User: The target is General stress protein FMN-binding split barrel domain-containing protein, from bacteria.

Target sequence: MPKTSLAEISKEMAGIEIAILSTHTENGEIANRPMSNNGDVAYDGTSYYFTYEQARTVSDIQRNPKVALGFSSEAGLFSNGIYVAVEGTAELIRDEAAFQQHWTSDLDKWFDNGIDTPGIVLIKVKANRITYWTGREEGEVVI

Starting minibinder: SEERERKIAEARQLIAKYRRLNAEVLRERGDTEYVRVVQAWIDSLEAELEEIVANGEDGLDEIIRQLYDVKEAFNGR

Modelled complex:
């Protein structure tokens, strides 16, 4: 049966550890990098990533907030495998309340002063359009 | 120059830090695809850095920017 709901796509995305984030560079090119994805959290159309102000991703998004996310998984015992492409808009958040809302203790090893580390930026990516492919069908969800 | 040497030192410090952190992830979560992708990325950036250093080339600012992108790979939770 075709997959037409975000909940059904999210179920097939369970366990995906890596997303590819695509941004626009200052020279008009497309940069890509792997981002950690929490495969234990159901994808609901919004993704959050912590970074530093100095990251290329931050300057790219500041200049142009239109981004893409790619997710993929291989077929396995309990899944058919899926590729998901997201057209999204990124927001750079520097508000301490937002940091507290999304912070987890495993991030303390990546940030020298934990949540109080100078220069923390939270990237929020909202999906506008999600396209998916499985081995037998394809479709989209417009948000 | 003195600025160039500072950038080389910064890049090497970031690489060393990320190798240590990825080793911690390996111990905690095992030899996952995530750990292998991050390791390969660090190795690639280190190889590029050492080539730039050996040849006296430009490109340190871009490598440093990409090294900060490696940190993003650890932080999407």
């Amino acid at each position: 049966m075709p997959k037409t709901s975000l909940a059904e796509i999210s179920k097939e995305m369970a366990g995906i550890e890596i997303a590819i984030l695509s941004t626009h560079t200052e020279n008009g090119e497309i940069a890509n990098r792997p981002m950690s994805n929490n495969g234990d959290v159901a994808y609901d159309g919004t993704s959050y990533y912590f970074t530093y102000e100095q990251a290329r991703t931050v300057s790219d998004i500041q200049r142009n907030p239109k981004v893409a996310l790619g997710f993929s998984s291989e077929a396995g015992l309990f899944s058919n495998g899926i590729y998901v492409a997201v057209e999204g808009t990124a927001e750079l958040i520097r508000d301490e309340a937002a940091f507290q809302q999304h912070w987890t203790s495993d991030l303390d090893k990546w940030f020298d002063n934990g949540i109080d580390t100078p220069g923390i930026v939270l990237i929020k990516v909202k999906a506008n359009r999600i396209t998916y492919w499985t081995g037998r069908e394809e479709g989209e969800v417009v948000i | 120059s003195e600025e160039r040497e500072r950038k080389i030192a910064e890049a090497r410090q970031l690489i060393a830090k990320y190798r240590r952190l990825n080793a911690e992830v390996l111990r905690e979560r095992g030899d996952t695809e995530y750990v292998r992708v991050v390791q390969a990325w660090i190795d690639s950036l280190e190889a590029e850095l050492e080539e730039i250093v050996a040849n006296g080339e430009d490109g340190l600012d871009e490598i440093i920017r990409q090294l900060y992108d490696v940190k993003e790979a650890f932080n999407g939770r």

Expert: Structures and outcomes here are computed, so each verdict reflects how a predicted interface scores rather than a laboratory measurement.

User: What does Y18→F do in the binder's first helix?

Expert: The modelled interface improves greatly, making this the working design. The starting binder cannot be placed reliably, whereas this variant docks with F18 grazing target Y52. Losing the hydroxyl may ease packing, though so light a contact hardly explains the gain.

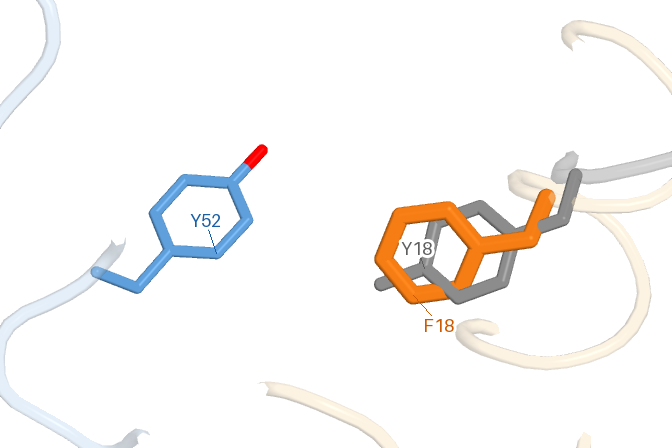
Y18→F beside target Y52, with the old side chain gray, the new one orange and target residues blue. Each close-up shows one of several predicted models, with close polar atoms joined by dashes; some don't hold up in repeat predictions, and the text doesn't count them.

User: And L21→F, a turn along that helix?

Expert: It scores above the working design and is kept. Both side chains rest against target W110, but an aromatic ring probably offers the tryptophan a broader surface.

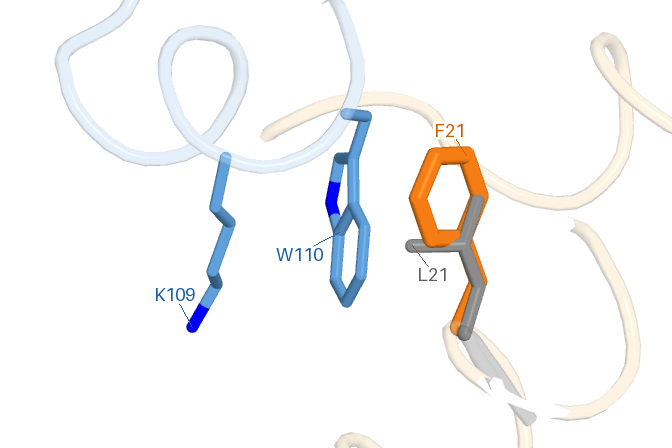
L21→F with target K109 and W110.

User: What about F21→I with R65→D in helix 3?

Expert: This variant scores far below the working design. Binder I21 still meets target W110 and adds K109, but binder D65 loses the arginine's packing and backbone hydrogen bond with target R56. Either the missing ring or that lost contact could be responsible.

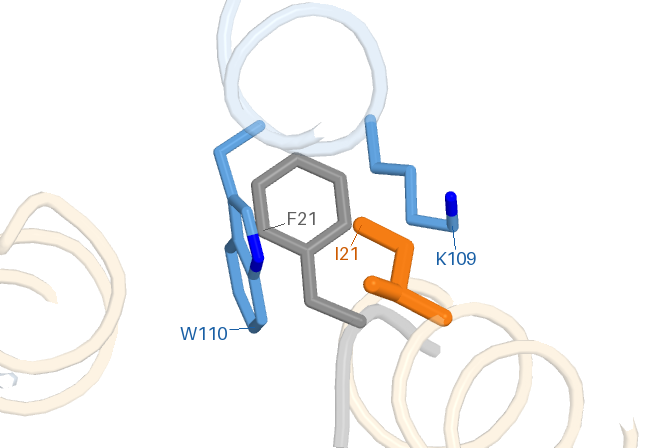
F21→I with target K109 and W110.

User: How do F74→Q and R77→H fare in the binder's tail?

Expert: The modelled interface deteriorates sharply, and no reliable placement remains. Binder F74 lay against target W110, while binder R77 formed a salt bridge with target E17 and hydrogen bonds with N37, T104 and D106. A hydrophobic ring and a positive charge go together, so their costs cannot be separated.

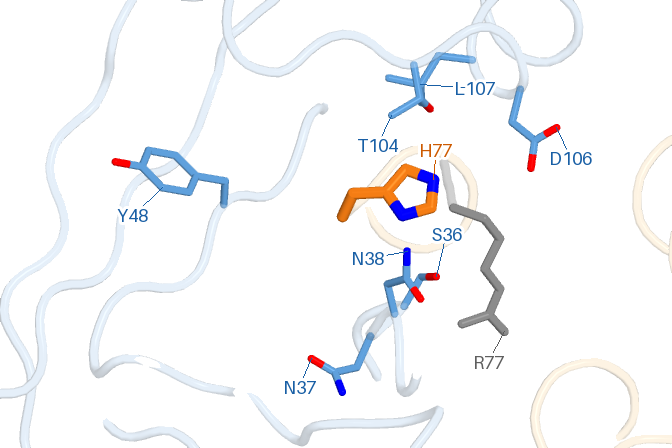
R77→H, laid onto the earlier pose, with target residues including N37, N38, T104 and D106.

User: What happens with E72→L, in helix 3, plus F74→Y?

Expert: The pair scores far below the working design, and the binder shifts. Its E72 hydrogen-bonded to target T51, T57 and the S36 backbone. Leucine's side chain cannot make such bonds and lies against target W110 and F111, while binder position 74 leaves W110 for target N38 and D106.

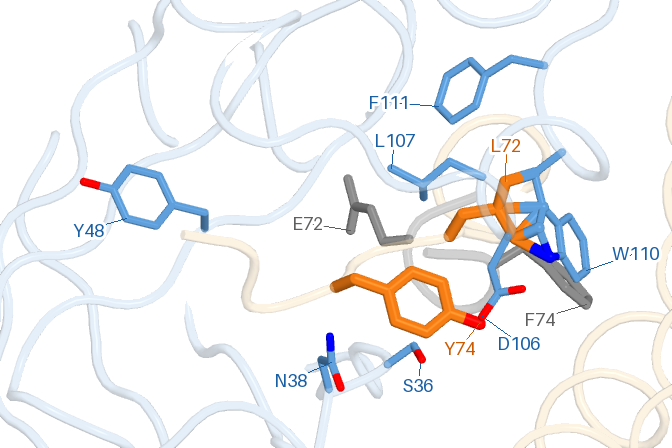
E72→L and F74→Y with target residues including N38, D106, W110 and F111.

User: And N75→Y in the tail?

Expert: It scores below the working design. The asparagine touched target Y49 and hydrogen-bonded to the F50 backbone. Tyrosine keeps Y49 but trades F50 for target S36 and L107, perhaps because it is too bulky to sit by that backbone.

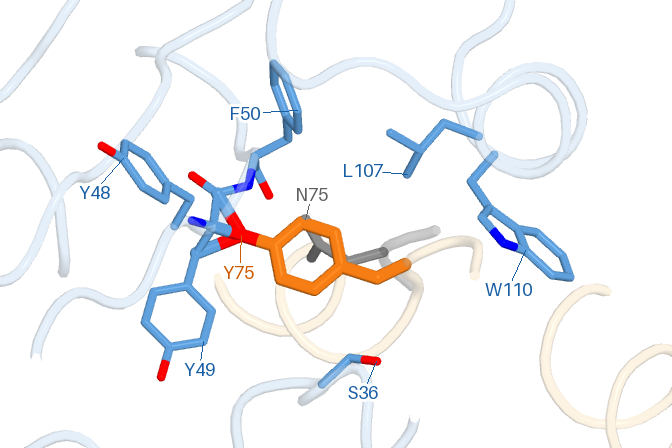
N75→Y with target residues including S36, Y49, F50 and L107.

User: In helix 2, what do Y34→Q and V37→D do?

Expert: The modelled interface deteriorates severely, leaving the binder's position uncertain. Its Y34 contacted target E17, I18 and S36, and its V37 covered target I18 and P34. A charge on that nonpolar patch is a plausible cause, though neither change is isolated.

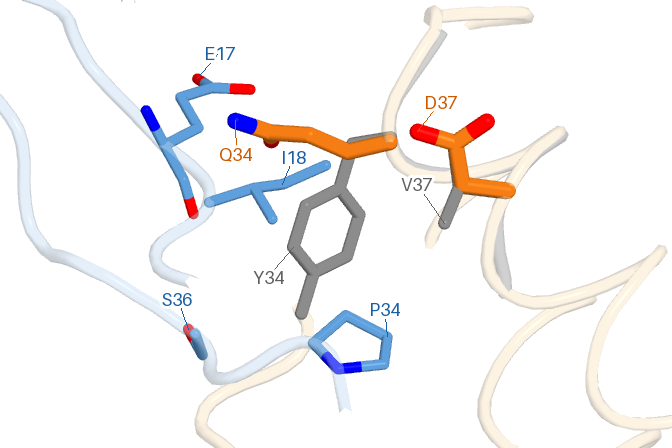
Y34→Q and V37→D, laid onto the earlier pose, with target E17, I18, P34 and S36.

User: What about F74→M alone?

Expert: This scores far below the working design. Where phenylalanine sat against target W110, methionine leaves no dependable docking at all. Hydrophobicity alone seems insufficient, suggesting that the flat, rigid ring matters.

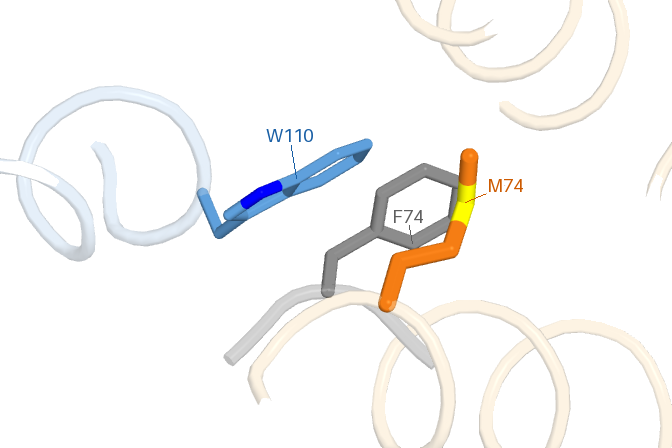
F74→M with target W110.

User: And V37→F?

Expert: The modelled interface deteriorates greatly. Valine touched both target I18 and P34, but phenylalanine retains only P34. The spot appears to suit a small nonpolar side chain.

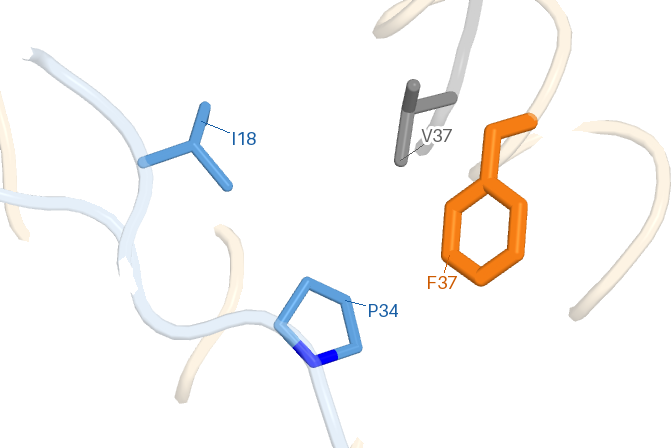
V37→F with target I18 and P34.

User: How does Y34→K fare with W41→Y, also in helix 2?

Expert: The modelled interface improves, and both changes join the working design. Binder K34 keeps target I18 and S36, drops E17 and adds a hydrogen bond to S36. Binder Y41 keeps target P34 but loses R33, and binder R77 loses its salt bridge to target E17. The new hydrogen bond may help, but the credit belongs to the pair.

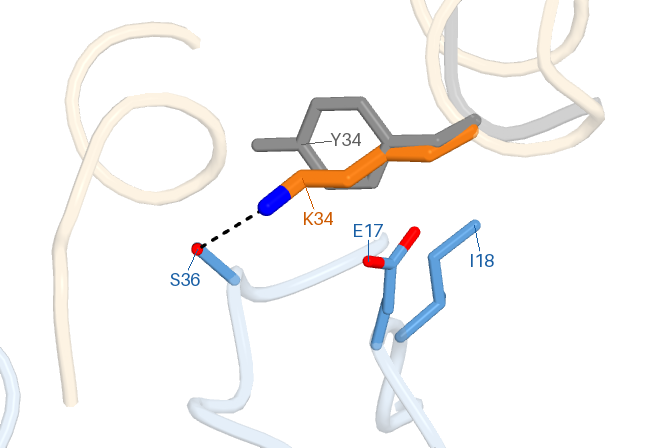
Y34→K with target E17, I18 and S36.

User: What does the neighboring change E33→R do?

Expert: It scores about level with the working design and is not kept. The glutamate had no lasting target contact, while arginine forms a salt bridge with the target's E74. Binder R29 also pairs with target E17. Competition from water may explain why these bridges add so little.

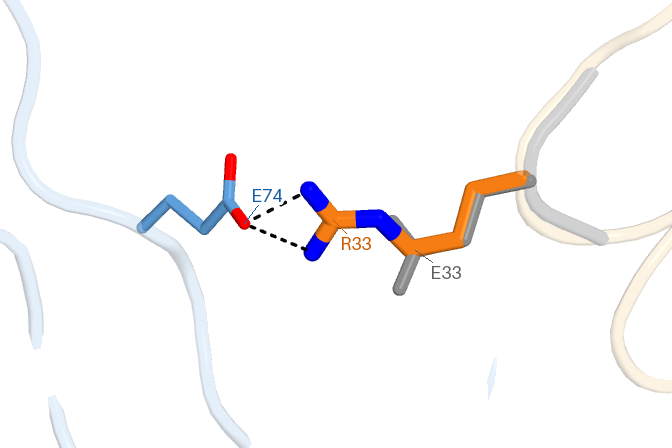
E33→R with target E74.

User: And D69→G in helix 3, with N75→A?

Expert: The modelled interface holds roughly steady, and neither change is adopted. Glycine gives up a salt bridge with target R33 and hydrogen bonds to R56 and T57, only brushing T51 and A55. Alanine bonds to target F50 backbone to backbone. New hydrogen bonds from binder K71 to target Y52 and W110 may offset the losses.

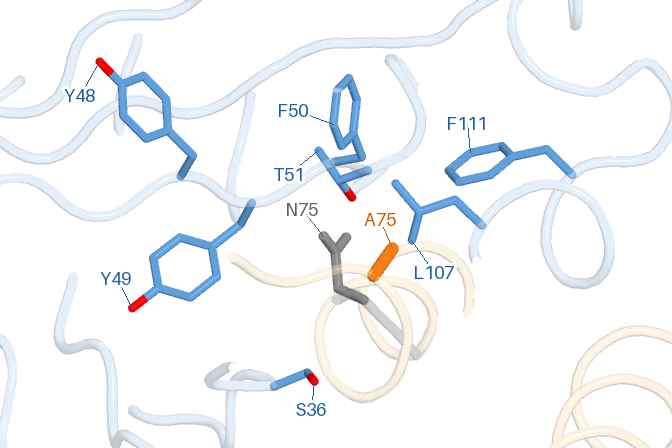
N75→A with target residues including Y49, F50 and F111.

User: What about R65→T?

Expert: It scores about the same, so arginine stays. Threonine preserves the packing and backbone hydrogen bond with target R56, which apparently require neither a long side chain nor a positive charge.

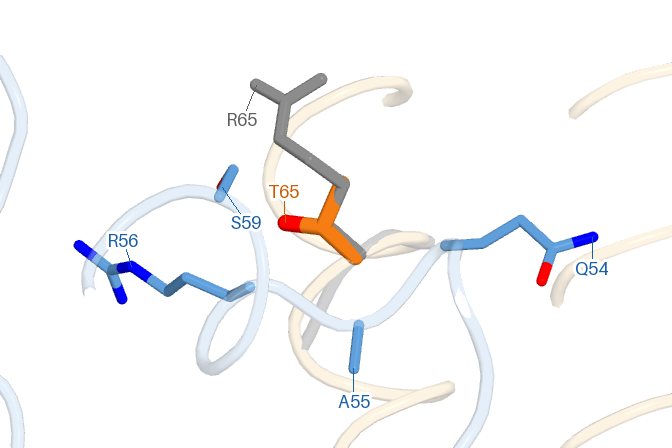
R65→T with target Q54, A55, R56 and S59.

User: How do F21→L and K34→L do together?

Expert: They score far below the working design. Binder L21 still touches target W110, and binder L34 touches target I18 and S36, but the S36 hydrogen bond disappears. Binder K17 and F18 also lose target Y52. Leucine already fared worse than phenylalanine at position 21, so that reversal probably contributes.

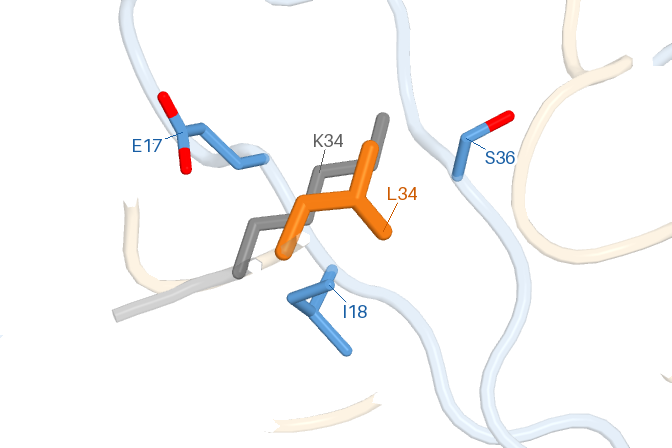
K34→L with target E17, I18 and S36.

User: And E72→V with F74→Y?

Expert: The modelled interface deteriorates sharply as the binder shifts. Valine touches only target S36, losing glutamate's hydrogen bonds, and tyrosine lies away from target W110, around N38 and Y49. Both variants at binder position 72 include F74→Y, so either position could drive the loss.

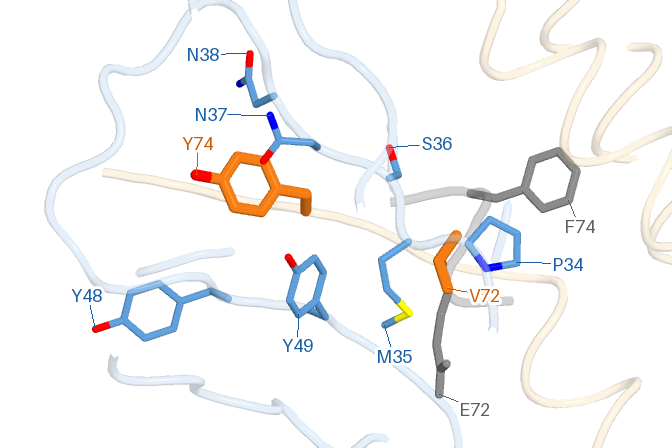
E72→V and F74→Y with target residues including S36, N37, N38, Y48 and Y49.

User: What does E62→D do in helix 3?

Expert: It scores on a par with the working design, which keeps glutamate. The shorter acid loses the salt bridge to target R56 and merely grazes it, suggesting that this bridge is dispensable.

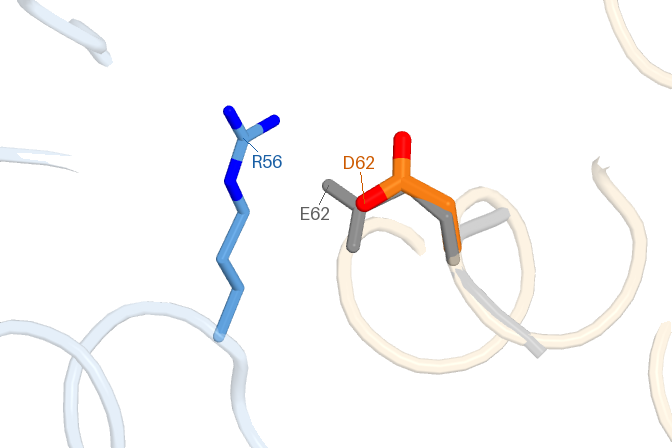
E62→D with target R56.

User: And L26→E in helix 1?

Expert: The modelled interface is essentially unchanged, and leucine stays. Neither side chain makes persistent contact with the target.

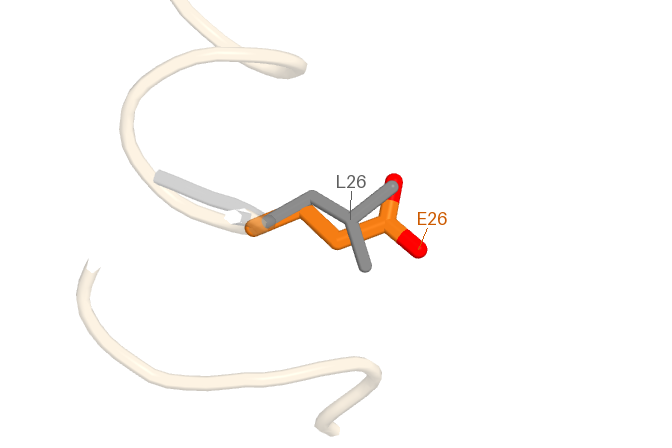
L26→E, with no target residue near enough to draw.

User: What about E51→R in helix 2?

Expert: This variant roughly ties with the working design and is set aside. The position does not engage the target with either charge.

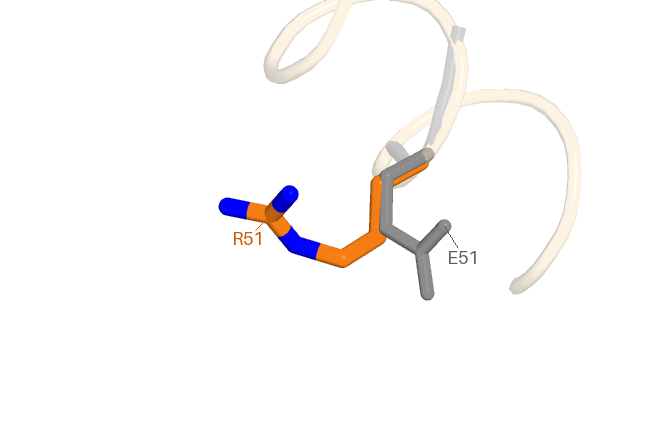
E51→R, with no target residue close enough to show.

User: Which design is best overall, and what does this target want?

Expert: The best carries Y18→F, L21→F, Y34→K and W41→Y, and scores far above the start with a confidently predicted interface.

Its sequence: SEERERKIAEARQLIAKFRRFNAEVLRERGDTEKVRVVQAYIDSLEAELEEIVANGEDGLDEIIRQLYDVKEAFNGR

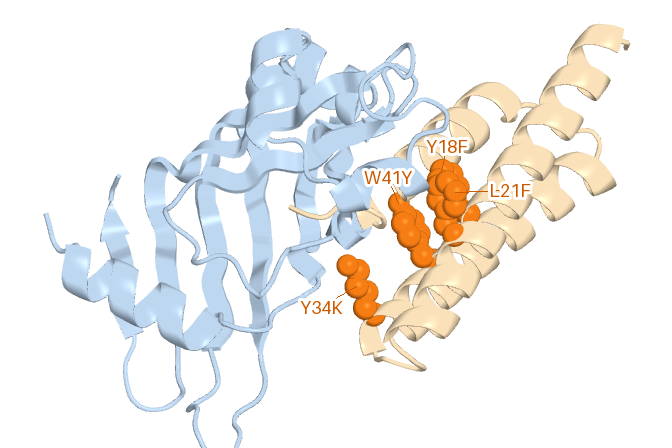
The final complex, with the target pale blue, the binder pale orange and side chains that differ from the start as orange spheres.

The predictions favor phenylalanine at binder positions 21 and 74, both against target W110, and at 18, beside target Y52. In helix 2, they favor small, nonpolar V37 against target I18, along with the pairing of K34, hydrogen-bonded to target S36, and Y41, on target P34.

Binder E72 supplies hydrogen bonds to target T51 and T57 and looks worth keeping, although it is never changed alone. Binder position 75 seems to need a compact residue that can bond to the backbone of target F50, while position 65 holds target R56 with either arginine or threonine.

The predictions argue against replacing the binder's F21 or F74, adding bulk at 37 or 75 and, less certainly, placing an acid at 37 or 65. Gaining a salt bridge at binder position 33 or losing one at 62 makes little modelled difference, as do the changes away from the target at 26 and 51.